Let's begin with an aspartate, a negative charge in a loop beside helices that carry methionine, leucine and isoleucine. It belongs to our target, a bacterial PIN domain-containing protein, and our binder is a nanobody. None of these binders has been made or assayed, so every structure and outcome is a prediction.

Here is the target: MKAVLLDSDIILDAMSDRIPFSDDAIRILNLCERREIHGLTTPVILSNLYYILRRLGMKHTHILDHFRNLLTNILFDIVEIDKKSILEAIDSDFSDFEDAIQNYSAEQHPEISIIITRNTKDYKESNIAVMSPKEFLNSLM

And the starting nanobody: EVQLVESGGGLVQTGDSLRLSCAASGSTFIIISMAWFRQAPGKQRELVARVRSDGSTEYADFAKVRFTISRDTAKQTVYLQMSSLRPEDTAVYYCAVRDWLRYYWGQGTQVTVSS

Predicted starting complex, target first:
């Protein structure tokens, strides 16, 4: 069973129906729902998604209903963020602090082997595999 | 379960206008986008227009000038206003709706434009 970290852009692409990216994102989330892969995310990603979805016009309660479904039925788990991973992010060469936090939290996780993101260049410092949605789906064929 | 009820198709003449509608009902929490697709005989289904929950729209190039998509949020209904219809617009028009994980498709409504 592969365990993957889902960057915010994957979840957002599906939820905002962003062409041309939404089809691949939906396929990945469906694999997570069917437990063919273990999808994980971070508290930081969820916070960012909430903010973006409010800007897109979703009501507070509707966002929380979708988050409940996401956490209950789609995602396997949430990656914990601790002091160690934040200190590693501070000391890193990542250009985006949030991406660094996601990366070091994923590297610390015992099962995550892949980060899935449309912005693979943002994770070039990562010590685990980084794949676009299309690359990941092709690797399952 | 999401149910889609399409209406407004039919036979019209070149230059006519036609308004398609599609009402979505069921137990979905929130609809992320509503869209119209079309499929002419022997061709692949293609996007005509999409409207998202924030009101933003996307149109295929052939539709940008002549077609307008809109939605009634209270009724969860999407409309496609088609103007200056041409014979090449002849197709089955499909309503598509998605929640954030799944697409739902209507059965389609025939639009036939005669010269």
């Amino acid at each position: 069973m592969k365990a993957v970290l889902l960057d915010s852009d994957i979840i957002l692409d599906a939820m905002s129906d962003r062409i041309p990216f939404s089809d691949d994102a939906i396929r990945i989330l469906n694999l997570c729902e069917r437990r063919e892969i273990h999808g994980l995310t971070t508290p930081v990603i969820l916070s960012n998604l909430y903010y973006i979805l409010r800007r897109l016009g979703m009501k507070h309660t509707h966002i929380l209903d979708h988050f409940r479904n996401l956490l209950t039925n789609i995602l396997f788990d949430i990656v914990e963020i601790d002091k160690k991973s934040i200190l590693e992010a501070i000391d890193s060469d990542f250009s985006d602090f949030e991406d660094a936090i996601q990366n070091y939290s994923a590297e610390q996780h015992p099962e995550i082997s892949i980060i899935i993101t449309r912005n693979t260049k943002d994770y070039k410092e990562s010590n685990i595999a980084v794949m676009s949605p299309k690359e990941f789906l092709n690797s399952l064929m | 379960e999401v149910q889609l009820v399409e209406s407004g198709g039919g036979l019209v003449q070149t230059g006519d206008s036609l308004r398609l509608s599609c009402a979505a009902s069921g137990s979905t929490f929130i609809i992320i986008s509503m869209a119209w697709f079309r499929q002419a005989p022997g061709k692949q289904r293609e996007l005509v227009a999409r409207v998202r929950s924030d009101g933003s729209t996307e149109y295929a190039d052939f539709a940008k000038v002549r077609f307008t998509i809109s939605r009634d949020t209270a009724k969860q209904t999407v409309y496609l206003q088609m103007s200056s219809l041409r014979p090449e617009d002849t197709a089955v028009y499909y309503c598509a709706v998605r929640d954030w994980l799944r697409y739902y498709w209507g059965q389609g409504t025939q639009v036939t434009v005669s010269s």

Residues are numbered sequentially along each chain, not by an antibody scheme. Each candidate is built on the best design so far, the baseline, and compared with it.

## Candidate 1

We start with R50I in CDR2, plus L101G and Y103D in CDR3, and the calculation disfavors the set. Neither this candidate nor the starting design can be placed reliably on the target, so contacts offer no explanation.

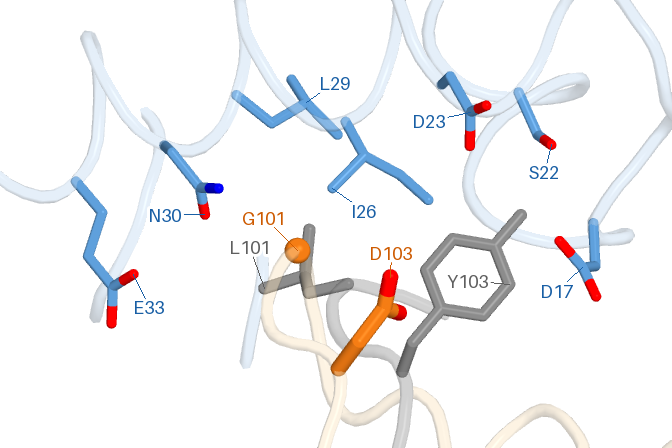
L101G and Y103D near target D23, I26 and N30, with old side chains gray, new ones orange and target residues blue. Only one of the repeated predictions is pictured each time, with dashes for its possible hydrogen bonds; the text counts only contacts that most of the models share.

## Candidate 2

D54F and E58D, both in CDR2, are strongly favored. A credible pose appears, with F54 resting against target S16, L56 and M58, while binder D58 makes no lasting contact. An aromatic ring plausibly suits that largely nonpolar patch better than a carboxylate, though the substitutions arrive together. Both enter the baseline.

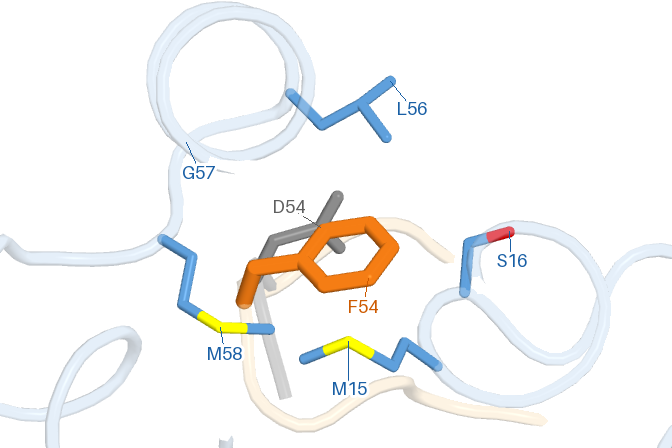
D54F beside target S16, L56 and M58, with the old binder laid onto the new pose.

## Candidate 3

Next is W100L in CDR3, which the calculation favors. Tryptophan reaches target I11, A14, M15, L29, H66, L70 and I74, and hydrogen-bonds to H66. Leucine keeps only A14, M15 and I74.

Why might less be better? Binder I32 now meets target D17, and binder R98 trades a hydrogen bond to the target's A14 backbone for one to S22 and a salt bridge with D23. Perhaps the smaller side chain lets its neighbors settle. We carry L100 forward.

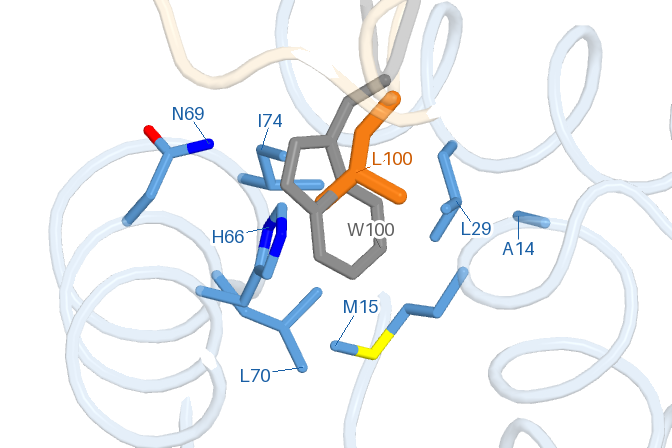
W100L among target A14, M15, H66 and I74.

## Candidate 4

R102L, also in CDR3, is disfavored. Arginine brushes target I26, N30 and E33, whereas leucine brushes only I26 and N30. Losing a positive charge near E33 may be the cost, so R102 stays.

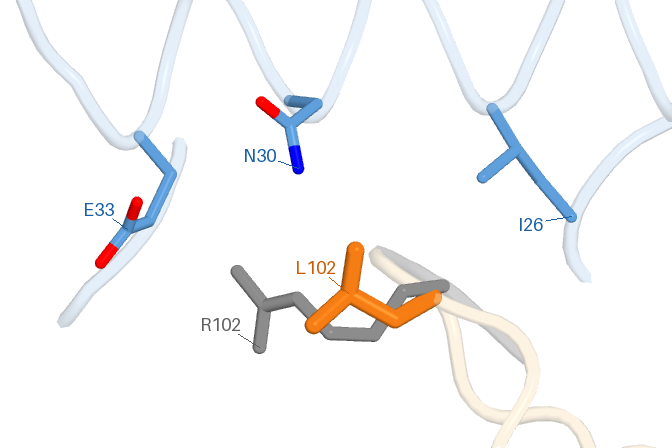
R102L beside target I26, N30 and E33.

## Candidate 5

Pair D58T in CDR2 with L100P in CDR3, and the result is strongly disfavored. In the baseline, D58 grazes target I19 and L100 lies against A14, M15 and I74; now no reliable pose remains. Proline may distort the loop, but we cannot separate the two effects.

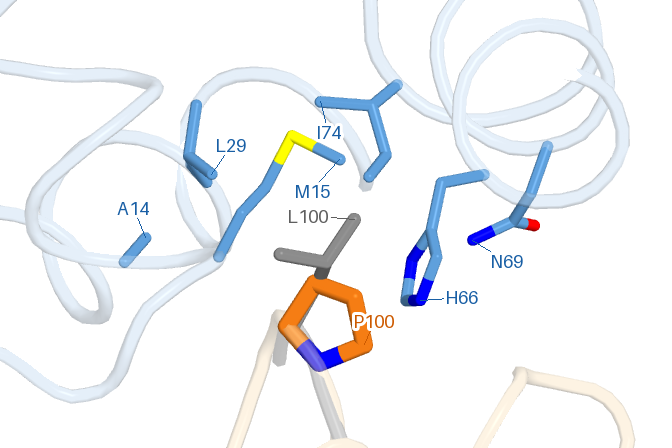
L100P near target A14, M15 and I74.

## Candidate 6

In CDR1, S33Q is strongly disfavored by the calculation. Serine both nestles against target D17 and hydrogen-bonds to it, while glutamine keeps only the bond. Binder R52 and R102 gain salt bridges to target D17 and E33, yet binder I32, R50 and F54 lose their packing against D17, I19 and G57, respectively. The longer side chain probably crowds a close fit.

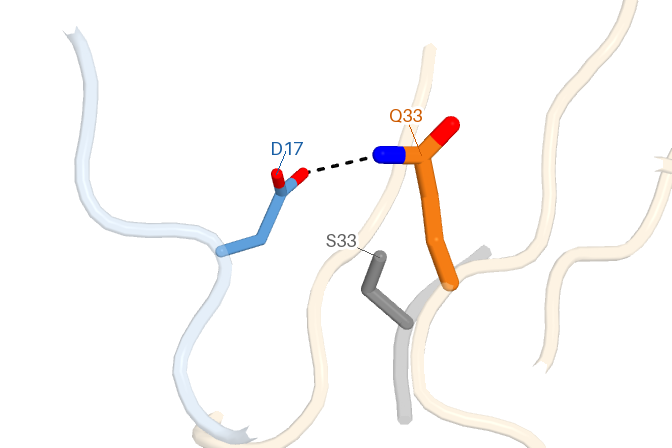
S33Q next to target D17.

## Candidate 7

Now take I32R in CDR1 with R98K and R102W in CDR3. The calculation strongly disfavors them, and the pose becomes uncertain. Baseline I32 touches target M15, D17 and H66, R98 forms salt bridges with D17 and D23, and R102 skims E33. A charge beside M15 may be unwelcome, though any of the three could contribute.

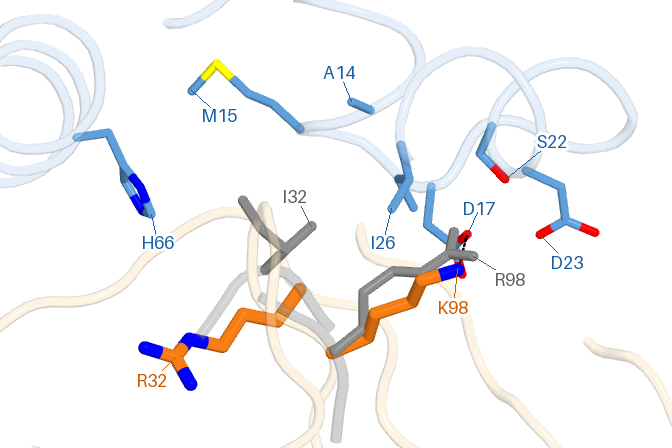
R98K and I32R around target M15, D17 and D23.

## Candidate 8

R98H alone is neither favored nor disfavored. Histidine gives up arginine's salt bridges and its bond to target S22, but hydrogen-bonds to D17 and lies against D17 and I26. Elsewhere, binder R102 gains a salt bridge to target E33 and Y103 packs against I26, while F54 loses G57. These changes may cancel out. We keep R98, although its salt bridges appear replaceable.

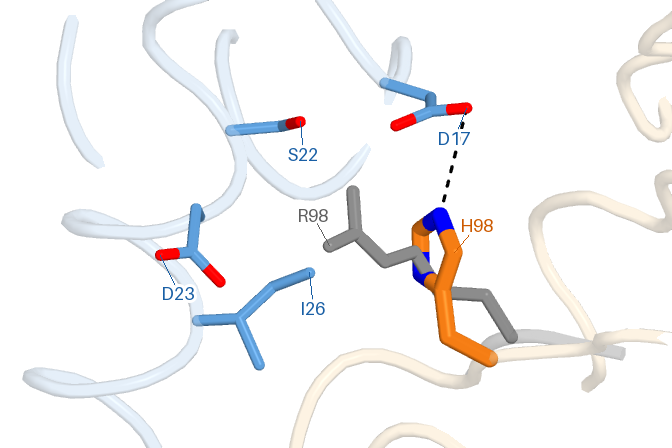
R98H among target D17, S22, D23 and I26.

## Candidate 9

Back in CDR2, R50Y with D58M is strongly disfavored. Tyrosine preserves arginine's contact with target I19 but cannot form its salt bridge to D17. Binder M58 finds no steady partner, and binder I32 loses target M15. The missing charge pair is a plausible cause, though it is not isolated.

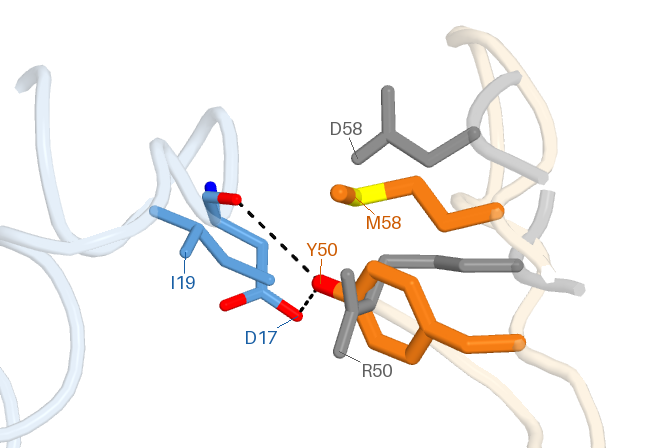
R50Y and D58M near target D17 and I19.

## Candidate 10

F29S, I30L and I32V reshape CDR1, and the calculation favors the combination. Position 29 has no lasting target contact either way. L30 adds target N69 to the existing D65 and H66, while V32 keeps M15 and releases D17 and H66. Binder R98 returns to the target's A14 backbone, leaving S22 and D23. The loop may fit the helix better, but no single substitution earns the credit. All three join the baseline.

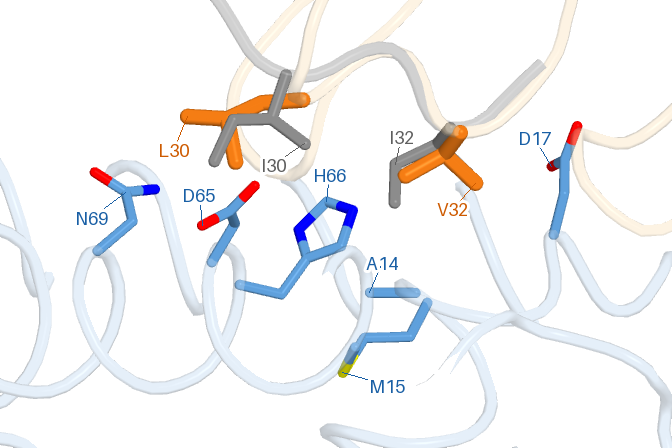
I30L and I32V beside target M15, D65, H66 and N69.

## Candidate 11

What about L30G in CDR1 with F54D in CDR2? The pair is strongly disfavored. Leucine's packing against target D65, H66 and N69 shrinks to a glancing touch on H66. Phenylalanine covers target S16, L56, G57 and M58, whereas aspartate hardly reaches L56. Stripping nonpolar surface from both patches probably explains the result.

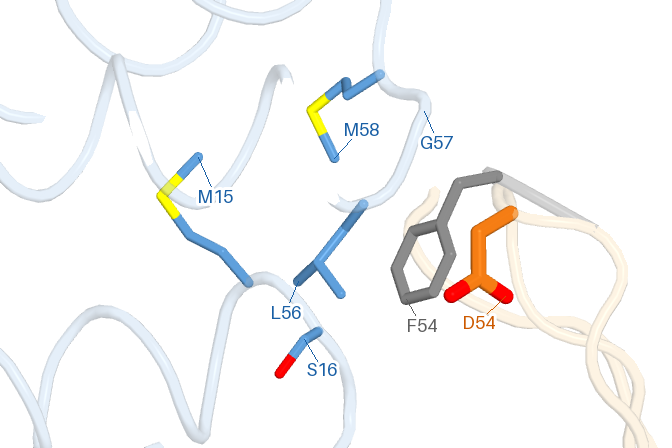
F54D facing target S16, L56, G57 and M58.

## Candidate 12

With Y103R in CDR3, the calculation shows no real preference. Tyrosine grazes target D23 and I26, and arginine only D23. Binder R98 again swaps the target's A14 backbone for S22 and D23. Position 103 looks peripheral, and the baseline stands.

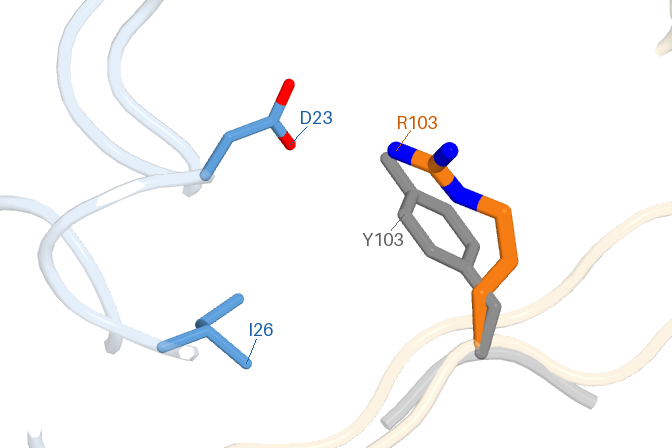
Y103R near target D23 and I26.

## Candidate 13

L30G and F54D return, now with L100W, and the trio is strongly disfavored. Beyond the two patches altered in candidate 11, this replaces the leucine that meets target A14, M15, L70 and I74. No dependable pose survives, which suggests that tryptophan's bulk cannot make up for packing lost elsewhere.

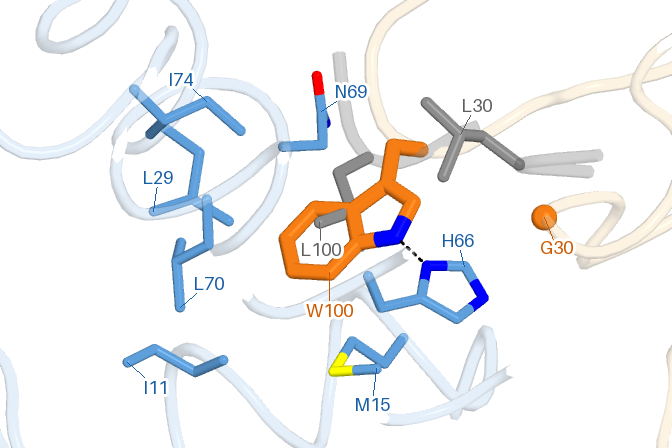
L100W and L30G among target M15, H66, L70 and I74.

## Candidate 14

For L30Y in CDR1 and L101D in CDR3, the verdict is strongly disfavored, and the pose shifts. Tyrosine exchanges target D65 for M15 and hydrogen-bonds to H66. L101 lies against target L29, E33 and I74, its backbone hydrogen-bonded to N30, but aspartate merely brushes N30.

Binder S29 gains a hydrogen bond to target E33 and V32 moves from M15 to D17 and I26, while R50 loses I19 and F54 loses L56. A carboxylate near nonpolar residues and E33 may drive the shift, as may the larger ring.

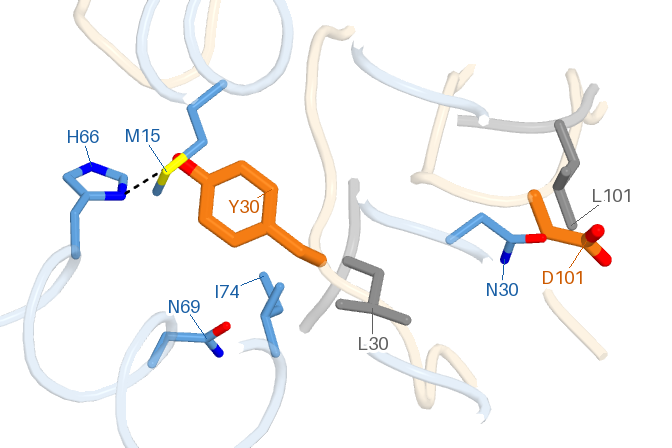
L30Y and L101D near target N30, H66 and I74, with the old binder laid onto the new pose.

## Candidate 15

S29L and V32K in CDR1, together with S53A in CDR2, are strongly disfavored by the calculation. In the baseline, S29 has no stable partner, V32 rests on target M15, and S53 just reaches target M58. The candidate cannot be placed with confidence. Lysine beside M15 is a suspect, echoing I32R, but neither is tried alone.

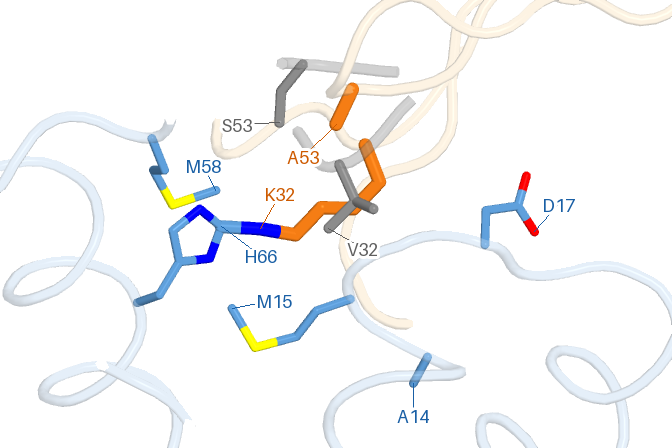
V32K and S53A around target M15, D17 and M58.

## What the target asks for

The best design is candidate 10, strongly favored over the start and carrying F29S, I30L, I32V, D54F, E58D and W100L.

Its sequence is: EVQLVESGGGLVQTGDSLRLSCAASGSTSLIVSMAWFRQAPGKQRELVARVRSFGSTDYADFAKVRFTISRDTAKQTVYLQMSSLRPEDTAVYYCAVRDLLRYYWGQGTQVTVSS

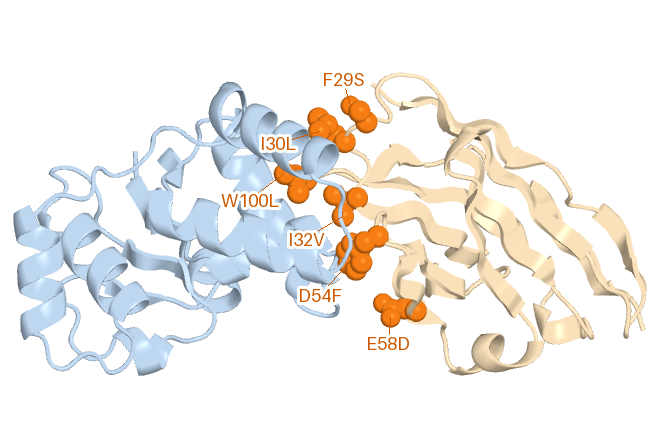
The final complex, with the target pale blue, the binder pale orange and side chains that differ from the start as orange spheres.

So we return to our aspartate, target D17. The predictions favor surrounding it with polar binder residues: a small S33, a hydrogen bond from R52, and salt bridges from R50 and R98, although histidine serves about equally at 98. They also prefer arginine to leucine at 102, near target E33.

Around that center, they favor nonpolar side chains: F54 on target L56 and M58, L30 along H66 and N69, a compact V32 on M15, leucine rather than tryptophan at 100 against A14 and I74, and L101 against L29.

For predicted binding, avoid glutamine at binder position 33. With less certainty, because these substitutions come in groups, avoid positive charge at 32, negative charge at 54 or 101, glycine or tyrosine at 30, proline at 100, and losing the arginine at 50.